# Shaping a nanobody against fluoroacetyl-CoA thioesterase

The target is fluoroacetyl-CoA thioesterase from Acidobacteriota, and the sequence used here may be one domain of the protein. The binding site is largely helical, with neighbouring strands and a short loop completing the surface. The binder is a nanobody (VHH) of 113 residues.

Target sequence: MSLAPGLTLTLEAPAAPRESAAAVASGALEVFSTPSLVARFEAACLQVVQPHLPGGSTTVGIEVAVKHLKATSIGQPVRCTATVTAVAGRRITFAGELWDAEGRIGEGTHTRMVVDAAAFLARLSR

Starting nanobody: DVQLVESGGGLVQPGGSLRLSCAASESDFWFWAMAWYRQGPGEQRELVAVIIVNGRANYADSVKGRFTISRDNAKNMVYLLMSNLRPEDTAVYYCNRLLGLPWGQGTQVTVSS

Computed backbone of the complex, before any changes:
Amino acid sequence: MSLAPGLTLTLEAPAAPRESAAAVASGALEVFSTPSLVARFEAACLQVVQPHLPGGSTTVGIEVAVKHLKATSIGQPVRCTATVTAVAGRRITFAGELWDAEGRIGEGTHTRMVVDAAAFLARLSR
Amino acid sequence: DVQLVESGGGLVQPGGSLRLSCAASESDFWFWAMAWYRQGPGEQRELVAVIIVNGRANYADSVKGRFTISRDNAKNMVYLLMSNLRPEDTAVYYCNRLLGLPWGQGTQVTVSS
């Protein structure tokens, strides 16, 4: 069990009303929002690596880039697959794809840093 | 929006067992990685166990082999089965989404001879 390129995880859930552009204030419409697409992708990246980290460690996001290619109605399934593409020290990079019931709706890249959770939180609170 | 209620703590002798429970109000609970944390007197909050959506788990070195995290996504419940308890496991235990906010009140576990 090692953290290495090729690790992958797929998460799927219906687009929730709280994830709409109207609900997150990123647009006027009741459609699955771009910020929520980013959140789904980050959640998949966080989870794909978490079981492979040293005890007490987690990751924090430092960069994300996505393309939101197609609108999705609230209530439709949204599927996100995150794949580790590189591991360099504490830095992990990911590629992602997102789908709804009709096809591909997004893609992206993401970078996270491995941190000791207690130490990270302590530095934020001084 | 997110409410977490921890329960199941108590006073137990060294070597004993306890099962902690966490009820979450989040409607898409099954989507999140969930975790148990603990904070002993004068200590920083420690990440004890994490469980991701598909049930895979990771543990702090200090509890590996003794603690088991599990989840019931249909009931929005997370559990921590604690076995072979030691005095150093004494702490307030909290449940949350991994690195989530806010914190609940926690549940006190006291391991005392």

All structures and binding effects described here are computed predictions, and none has been measured. Residues are numbered sequentially along each chain, without an antibody numbering scheme.

All three of the nanobody's binding loops start out touching the target. CDR1 reaches target Ala13, Arg18 and the helix carrying Arg40, Ala43 and Gln47. CDR2 follows that helix past target Gln50 and Pro51, while CDR3 meets target Leu46, Gln50 and Thr58. Each candidate is made from the best design so far, called the working design, and is compared with it.

## The CDR1 edge near target Arg18

The first change, D28G, removes the side chain of binder Asp28, which forms a salt bridge with target Arg18. It is predicted to strengthen binding and enters the working design.

Gly28 only grazes target Arg18, while Tyr37 in the binder's framework gains a contact with target Leu121. An exposed salt bridge is often worth little, because both charges are already well served by water. Glycine's flexibility may let the nanobody settle more favourably.

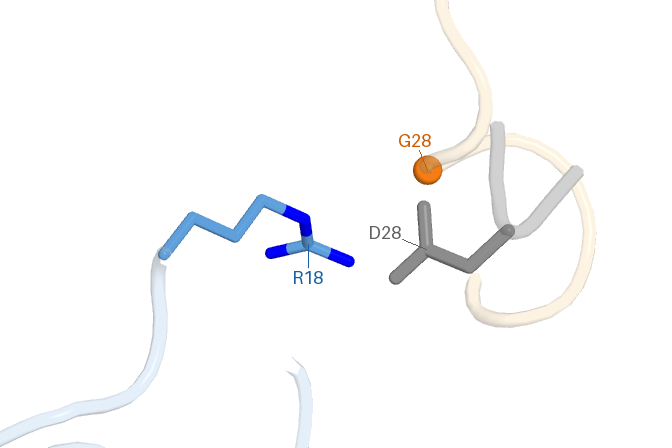
The D28G change beside target Arg18, with the old side chain in gray, the new residue in orange and the target in blue. These views use one predicted model apiece and draw its polar contacts as dashes; the description keeps to bonds found in a majority of the models.

## CDR2 and CDR3 around target Gln50

The next candidate combines V53T/N58K/Y59R/L98F. In CDR2, Val53 rests on target Leu11 and makes a backbone hydrogen bond to Gln47, Asn58 bonds to the backbone of target Leu53, and Tyr59 brushes target Gly55. In CDR3, Leu98 lies against target Leu46, Gln50 and Thr58.

Together the changes are predicted to weaken binding greatly, and none is kept. The nanobody can no longer be placed reliably on the target. Losing the asparagine's hydrogen bond, adding two positive charges or crowding CDR3 with a ring could each contribute, but their effects cannot be separated.

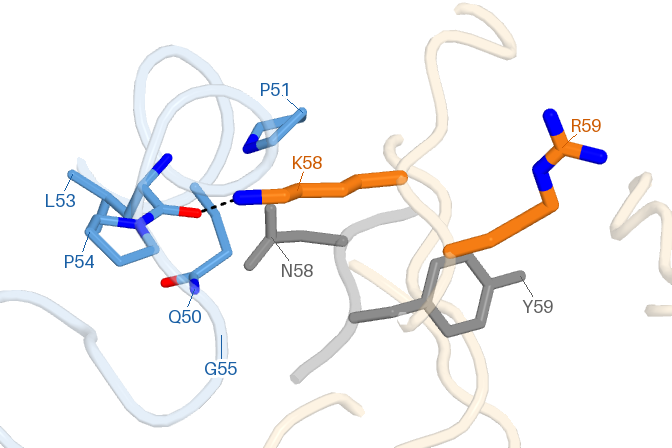
The N58K and Y59R changes near target Gln50, Pro51, Leu53, Pro54 and Gly55.

I52V trims one carbon from Ile52, a CDR2 residue that sits against target Gln47, Gln50 and Pro51. The change is predicted to weaken binding, so isoleucine stays. Valine reaches the same three residues, and the identity of the partners therefore does not explain the loss. The shorter side chain probably fills the space less snugly.

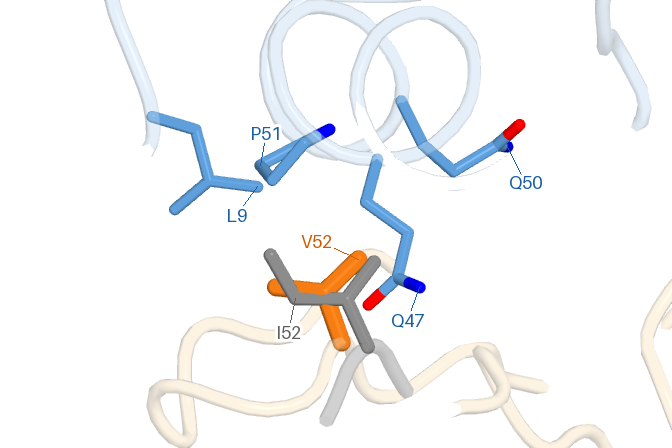
The I52V change with target Leu9, Gln47, Gln50 and Pro51.

Nearby in CDR2, binder Val50 leans on target Gln50, and V50Y replaces it with a large aromatic residue. This is predicted to weaken binding and is set aside. No dependable bound arrangement emerges, plausibly because a tyrosine ring needs more room than the target helix leaves here.

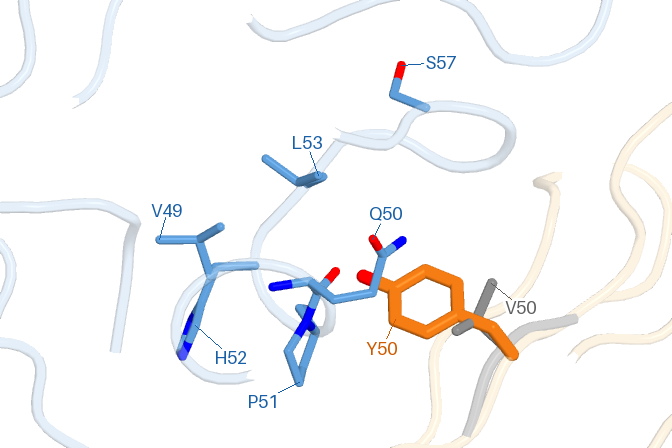
The V50Y variant laid onto the working design's pose, with target residues including Gln50, Pro51, Leu53 and Ser57.

I52A cuts binder Ile52 back to a methyl group where it meets target Gln47, Gln50 and Pro51. Binding is predicted to weaken sharply, and the working design is unchanged. The complex is too uncertain to assign new contacts. Still, the trend from isoleucine through valine to alanine suggests that nonpolar bulk at this position supports the interface.

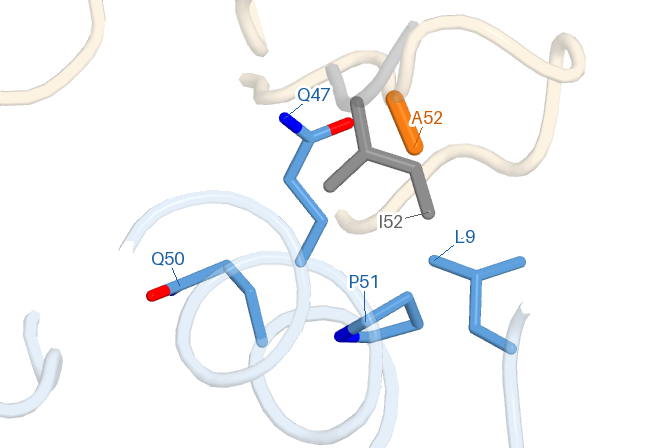
The I52A change beside target Leu9, Gln47, Gln50 and Pro51.

In CDR3, Leu99 touches target Thr58 and Leu121. L99R, which puts a long, positively charged side chain there, is predicted to weaken binding greatly and is dropped. The candidate has no trustworthy position on the target. A likely reason is that arginine must shed water to occupy a spot better suited to a hydrocarbon.

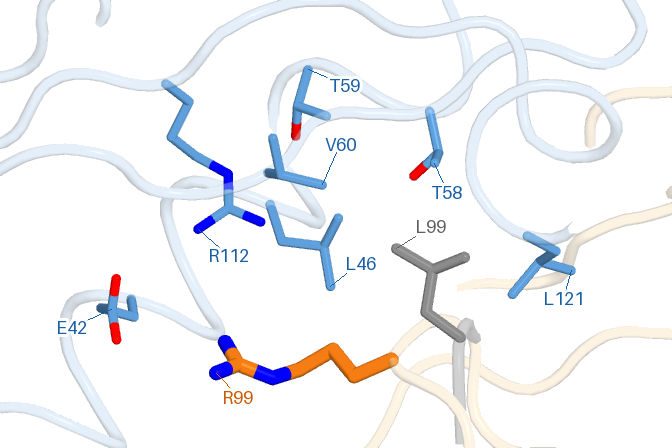
The L99R variant superimposed on the working design's pose, among target residues including Leu46, Thr58, Val60, Arg112 and Leu121.

Y59F removes the hydroxyl from binder Tyr59, which makes only glancing contact with target Gly55. Predicted binding is essentially unchanged, and the working design keeps tyrosine. Phe59 skims the same target glycine, so the hydroxyl appears to add little to the interface.

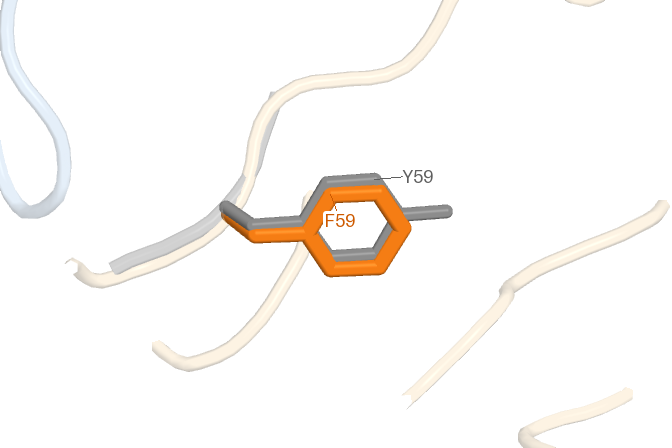
The Y59F change, with no target residue close enough to be drawn.

V50T exchanges one methyl of binder Val50 for a hydroxyl, at its contact with target Gln50. This candidate is predicted to strengthen binding and becomes the working design.

Thr50 still rests on target Gln50. Elsewhere, binder Asn58 gains a hydrogen bond to the backbone of target Pro51, and binder Trp103 meets target Leu121. Unlike tyrosine, threonine adds polarity while keeping valine's size and branched shape, which may suit a tight space beside a glutamine.

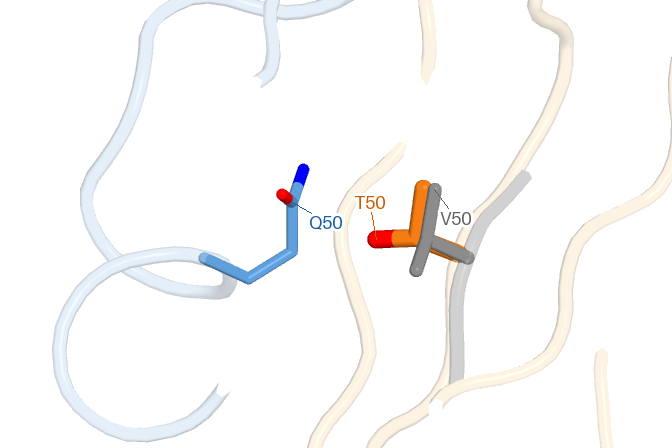
The V50T change next to target Gln50.

## The helix face at target Leu46 and Gln47

W30K/F31Y/N58L/L98D alters all three loops. Binder Trp30 lies on target Ala13, and binder Phe31 contacts target Ala43 and makes a backbone hydrogen bond to Gln47. Binder Asn58 bonds to the backbone of target Pro51 and Leu53, while binder Leu98 meets target Leu46, Gln50 and Thr58.

The combination is predicted to weaken binding severely and is discarded. Its placement on the target is unresolved, and no single change can be blamed. Leucine cannot make asparagine's side-chain hydrogen bonds, however, and an aspartate beside target Leu46 could be costly to bury.

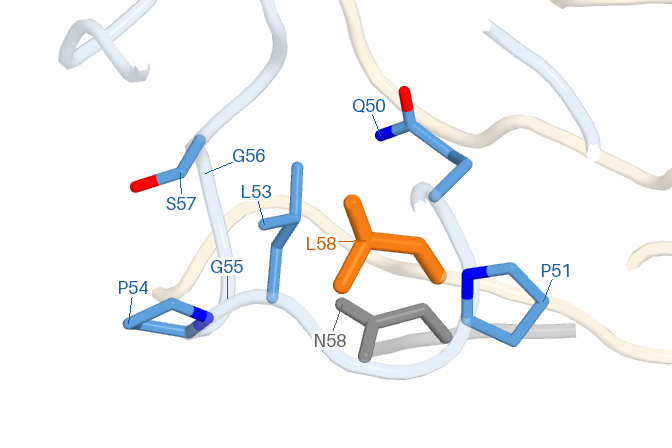
The N58L change near target Gln50, Pro51 and the stretch from Leu53 to Ser57.

I52V now returns in a design carrying Thr50, with binder Ile52 still against target Gln47, Gln50 and Pro51. Again it is predicted to weaken binding and is not kept. Valine retains those partners, but binder Trp103 loses target Leu121. Seeing the same result in two backgrounds supports the idea that isoleucine's extra carbon improves the fit.

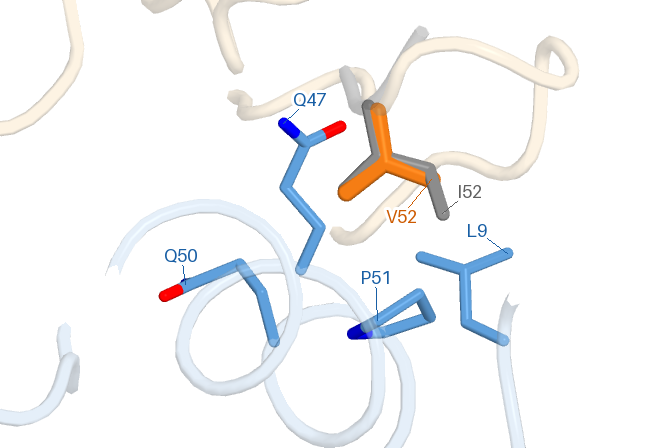
The I52V change in the Thr50 background, with target Leu9, Gln47, Gln50 and Pro51.

Ala33, at the end of CDR1, sits against target Gln47. Changing it to proline, A33P, is predicted to weaken binding greatly, so alanine remains. No convincing complex is obtained. Proline restricts the backbone and removes its amide hydrogen, either of which could disturb the way CDR1 meets the helix.

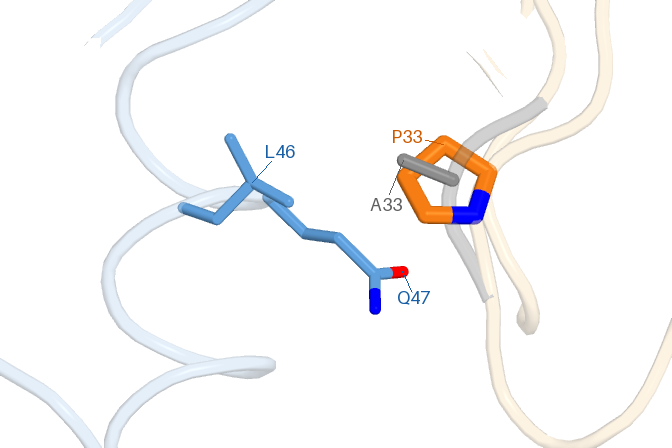
The A33P change beside target Leu46 and Gln47.

L98Q introduces a polar amide where binder Leu98 contacts target Leu46, Gln50 and Thr58. The change is predicted to weaken binding and is left out.

Gln98 only brushes target Gln50 and Pro51, and the nanobody shifts. Binder Trp30 moves from target Ala13 to Arg18 and Glu19, binder Trp32 picks up target Leu46, and framework Leu47 loses target Gly56 and Ala117. A nonpolar residue at binder position 98 seems to help hold the overall orientation, and the new contacts apparently do not make up for those lost.

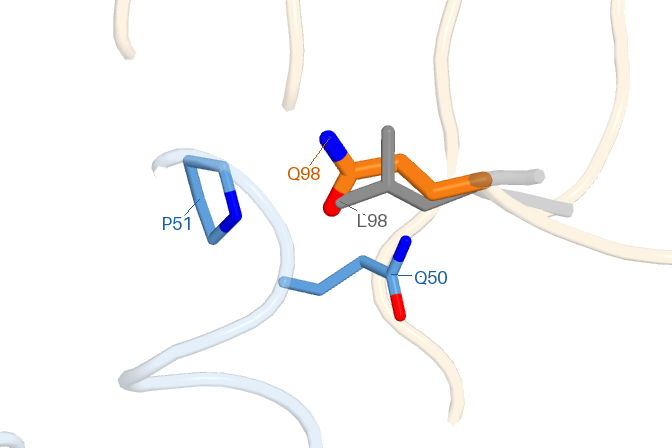
The L98Q change near target Gln50 and Pro51, with the previous binder laid onto the new pose.

With A33H, an imidazole ring is added to binder Ala33 at its contact with target Gln47. Binding is predicted to weaken by a wide margin, and the change is rejected. The bound geometry is uncertain, but the simplest reading is that the space against the helix accepts a methyl group and little more.

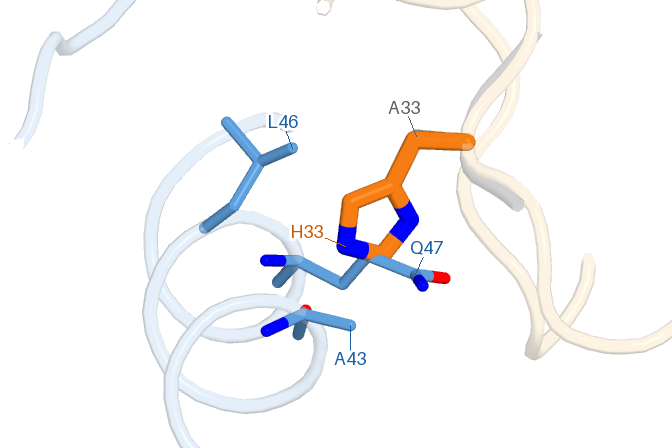
The A33H variant overlaid on the working design's pose, with target Ala43, Leu46 and Gln47.

## CDR3 against target Thr58

L98I moves the branch point of binder Leu98, the side chain lying against target Leu46, Gln50 and Thr58. It is predicted to strengthen binding and is carried forward.

Ile98 keeps target Gln50 and Thr58 but gives up Leu46, so the contacts alone do not account for the gain. Isoleucine preserves the nonpolar character that glutamine lacks, and branching closer to the backbone may steady the loop.

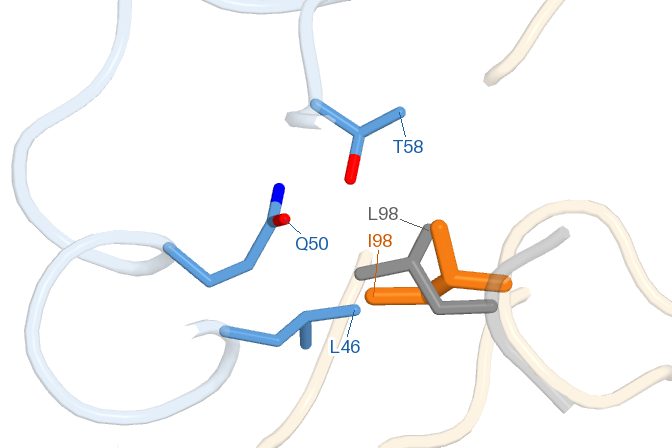
The L98I change with target Leu46, Gln50 and Thr58.

L99R is tried next to the new Ile98, in a design where binder Leu99 touches target Thr58, Ala117, Phe120 and Leu121. As before, it is predicted to weaken binding greatly, and leucine is retained.

Arg99 finds no lasting partner on the target. Binder Ile98 reaches target Leu46, but binder Tyr37 and Trp103 both lose target Leu121, and binder Ile52 loses target Gln50. This mostly hydrophobic patch probably cannot accommodate the charge, and the disturbance appears to spread beyond CDR3.

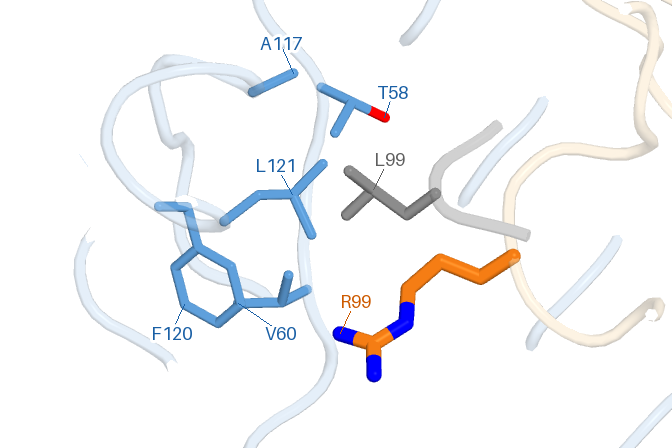
The L99R change among target Thr58, Val60, Ala117, Phe120 and Leu121.

## CDR1 and its neighbours along the target helix

W30M/F31W/W32I/N54E changes three consecutive CDR1 residues and one in CDR2. Binder Trp30 rests on target Ala13, while binder Phe31 lies against target Arg40 and Ala43 and makes its backbone hydrogen bond to Gln47. Binder Trp32 and Asn54 scarcely reach target Gln47 and Leu9, respectively. The set is predicted to strengthen binding, and all four changes join the working design.

Trp31 keeps the phenylalanine's contacts and extends to target Ala13 and Ala39. Met30 only skims target Glu12 and Ala13, and Ile32 and Glu54 remain at the margin of the interface. Binder Thr50 gains a hydrogen bond to target Gln50, while binder Trp103 loses target Leu121. The broader ring of Trp31 is an attractive explanation, since small alanine side chains leave a surface it can cover, but this candidate does not isolate its contribution.

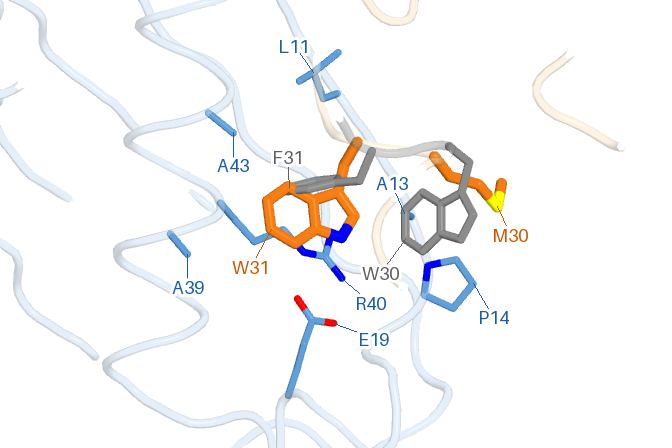
The F31W and W30M changes, with target residues including Leu11, Ala13, Ala39, Arg40 and Ala43.

W31G removes the binder ring that spans target Ala13, Ala39, Arg40 and Ala43. This is predicted to weaken binding sharply, so tryptophan stays. Gly31 has only a faint contact with target Gln47, and the backbone hydrogen bond is gone too. The side chain probably both covers the patch and positions the backbone. That argues for a large residue here, although it does not show how much tryptophan adds over phenylalanine.

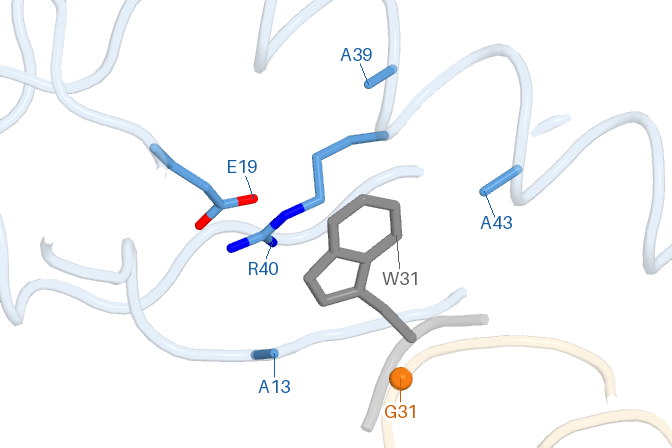
The W31G change with target Ala13, Glu19, Ala39, Arg40 and Ala43.

Another candidate carries A33R/N58S/Y59L/I98P. Beforehand, binder Ala33 touches target Gln47, and binder Asn58 bonds to the backbone of target Pro51 and Leu53. Binder Tyr59 grazes target Gly55 and Gly56, and binder Ile98 contacts target Gln50 and Thr58.

These changes are predicted to weaken binding greatly, and none is adopted. No reliable docked structure results. Arginine may crowd the helix, serine may be too short to reach the target backbone, and proline may distort CDR3, but the share due to each is unknown.

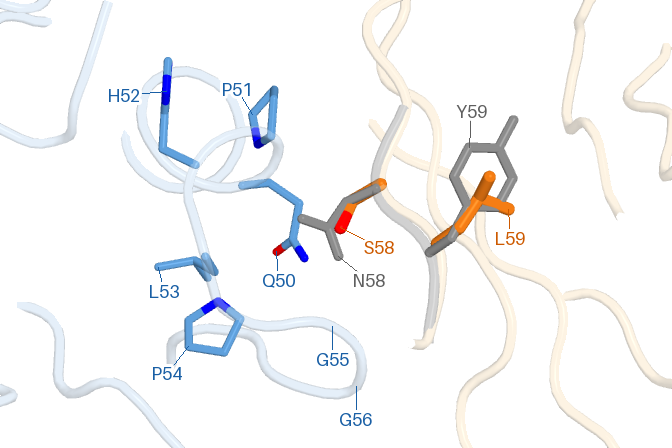
The N58S and Y59L changes laid onto the working design's pose, beside target Gln50 through Gly56.

A33P is revisited in the remodelled CDR1, where Ala33 still meets target Gln47. It is again predicted to weaken binding greatly, and the working design stands.

Pro33 touches both target Leu46 and Gln47. However, binder Trp31 leaves target Ala39 and Ala43 and picks up Glu12, and binder Thr50 loses its hydrogen bond to target Gln50. Proline seems to gain a local contact at the cost of displacing more valuable ones, which shows why a change is best judged across the whole interface.

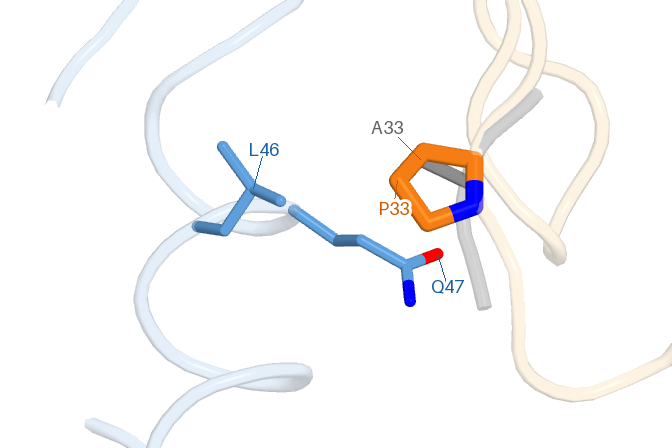
The A33P change in the Trp31 background, beside target Leu46 and Gln47.

## The whole interface

The best design overall carries D28G/W30M/F31W/W32I/V50T/N54E/L98I. Together these changes are predicted to strengthen binding greatly over the starting nanobody, and the interface is modelled with confidence.

Final nanobody: DVQLVESGGGLVQPGGSLRLSCAASESGFMWIAMAWYRQGPGEQRELVATIIVEGRANYADSVKGRFTISRDNAKNMVYLLMSNLRPEDTAVYYCNRILGLPWGQGTQVTVSS

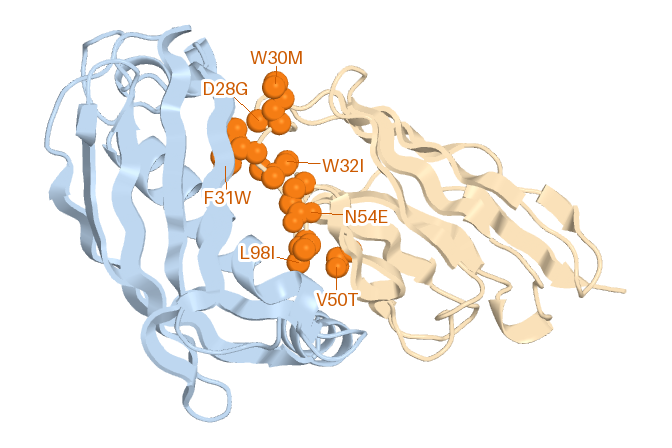
The final complex, with the target in pale blue, the binder in pale orange and the side chains that differ from the start as orange spheres.

The predictions favour a binder that fits closely along the target helix from Ala39 to Pro51. In CDR1, that means a large aromatic residue at position 31, with tryptophan covering target Ala13, Ala39, Arg40 and Ala43, and a small alanine at position 33 against target Gln47. Glycine is preferred to aspartate at binder position 28, despite the lost salt bridge.

In CDR2, they favour a compact, polar threonine at position 50 facing target Gln50, and the full bulk of isoleucine at position 52. The final model also has hydrogen bonds from binder Val53 to target Gln47, from binder Arg56 to target His52, and from binder Asn58 to the backbone of target Pro51 and Leu53, though none of these binder residues is tested alone.

In CDR3, branched hydrophobic side chains do best: isoleucine at position 98 against target Gln50 and Thr58, and leucine at position 99 against target Thr58, Phe120 and Leu121. The binder's framework adds contacts nearby, with Tyr37 on target Leu121 and Leu47 on target Gly56 and Ala117.

On the binder, the predictions argue against stripping the side chain from position 31, placing proline or a bulky residue at 33, putting a large ring at 50, shortening 52, or introducing a polar side chain such as glutamine at 98 or arginine at 99.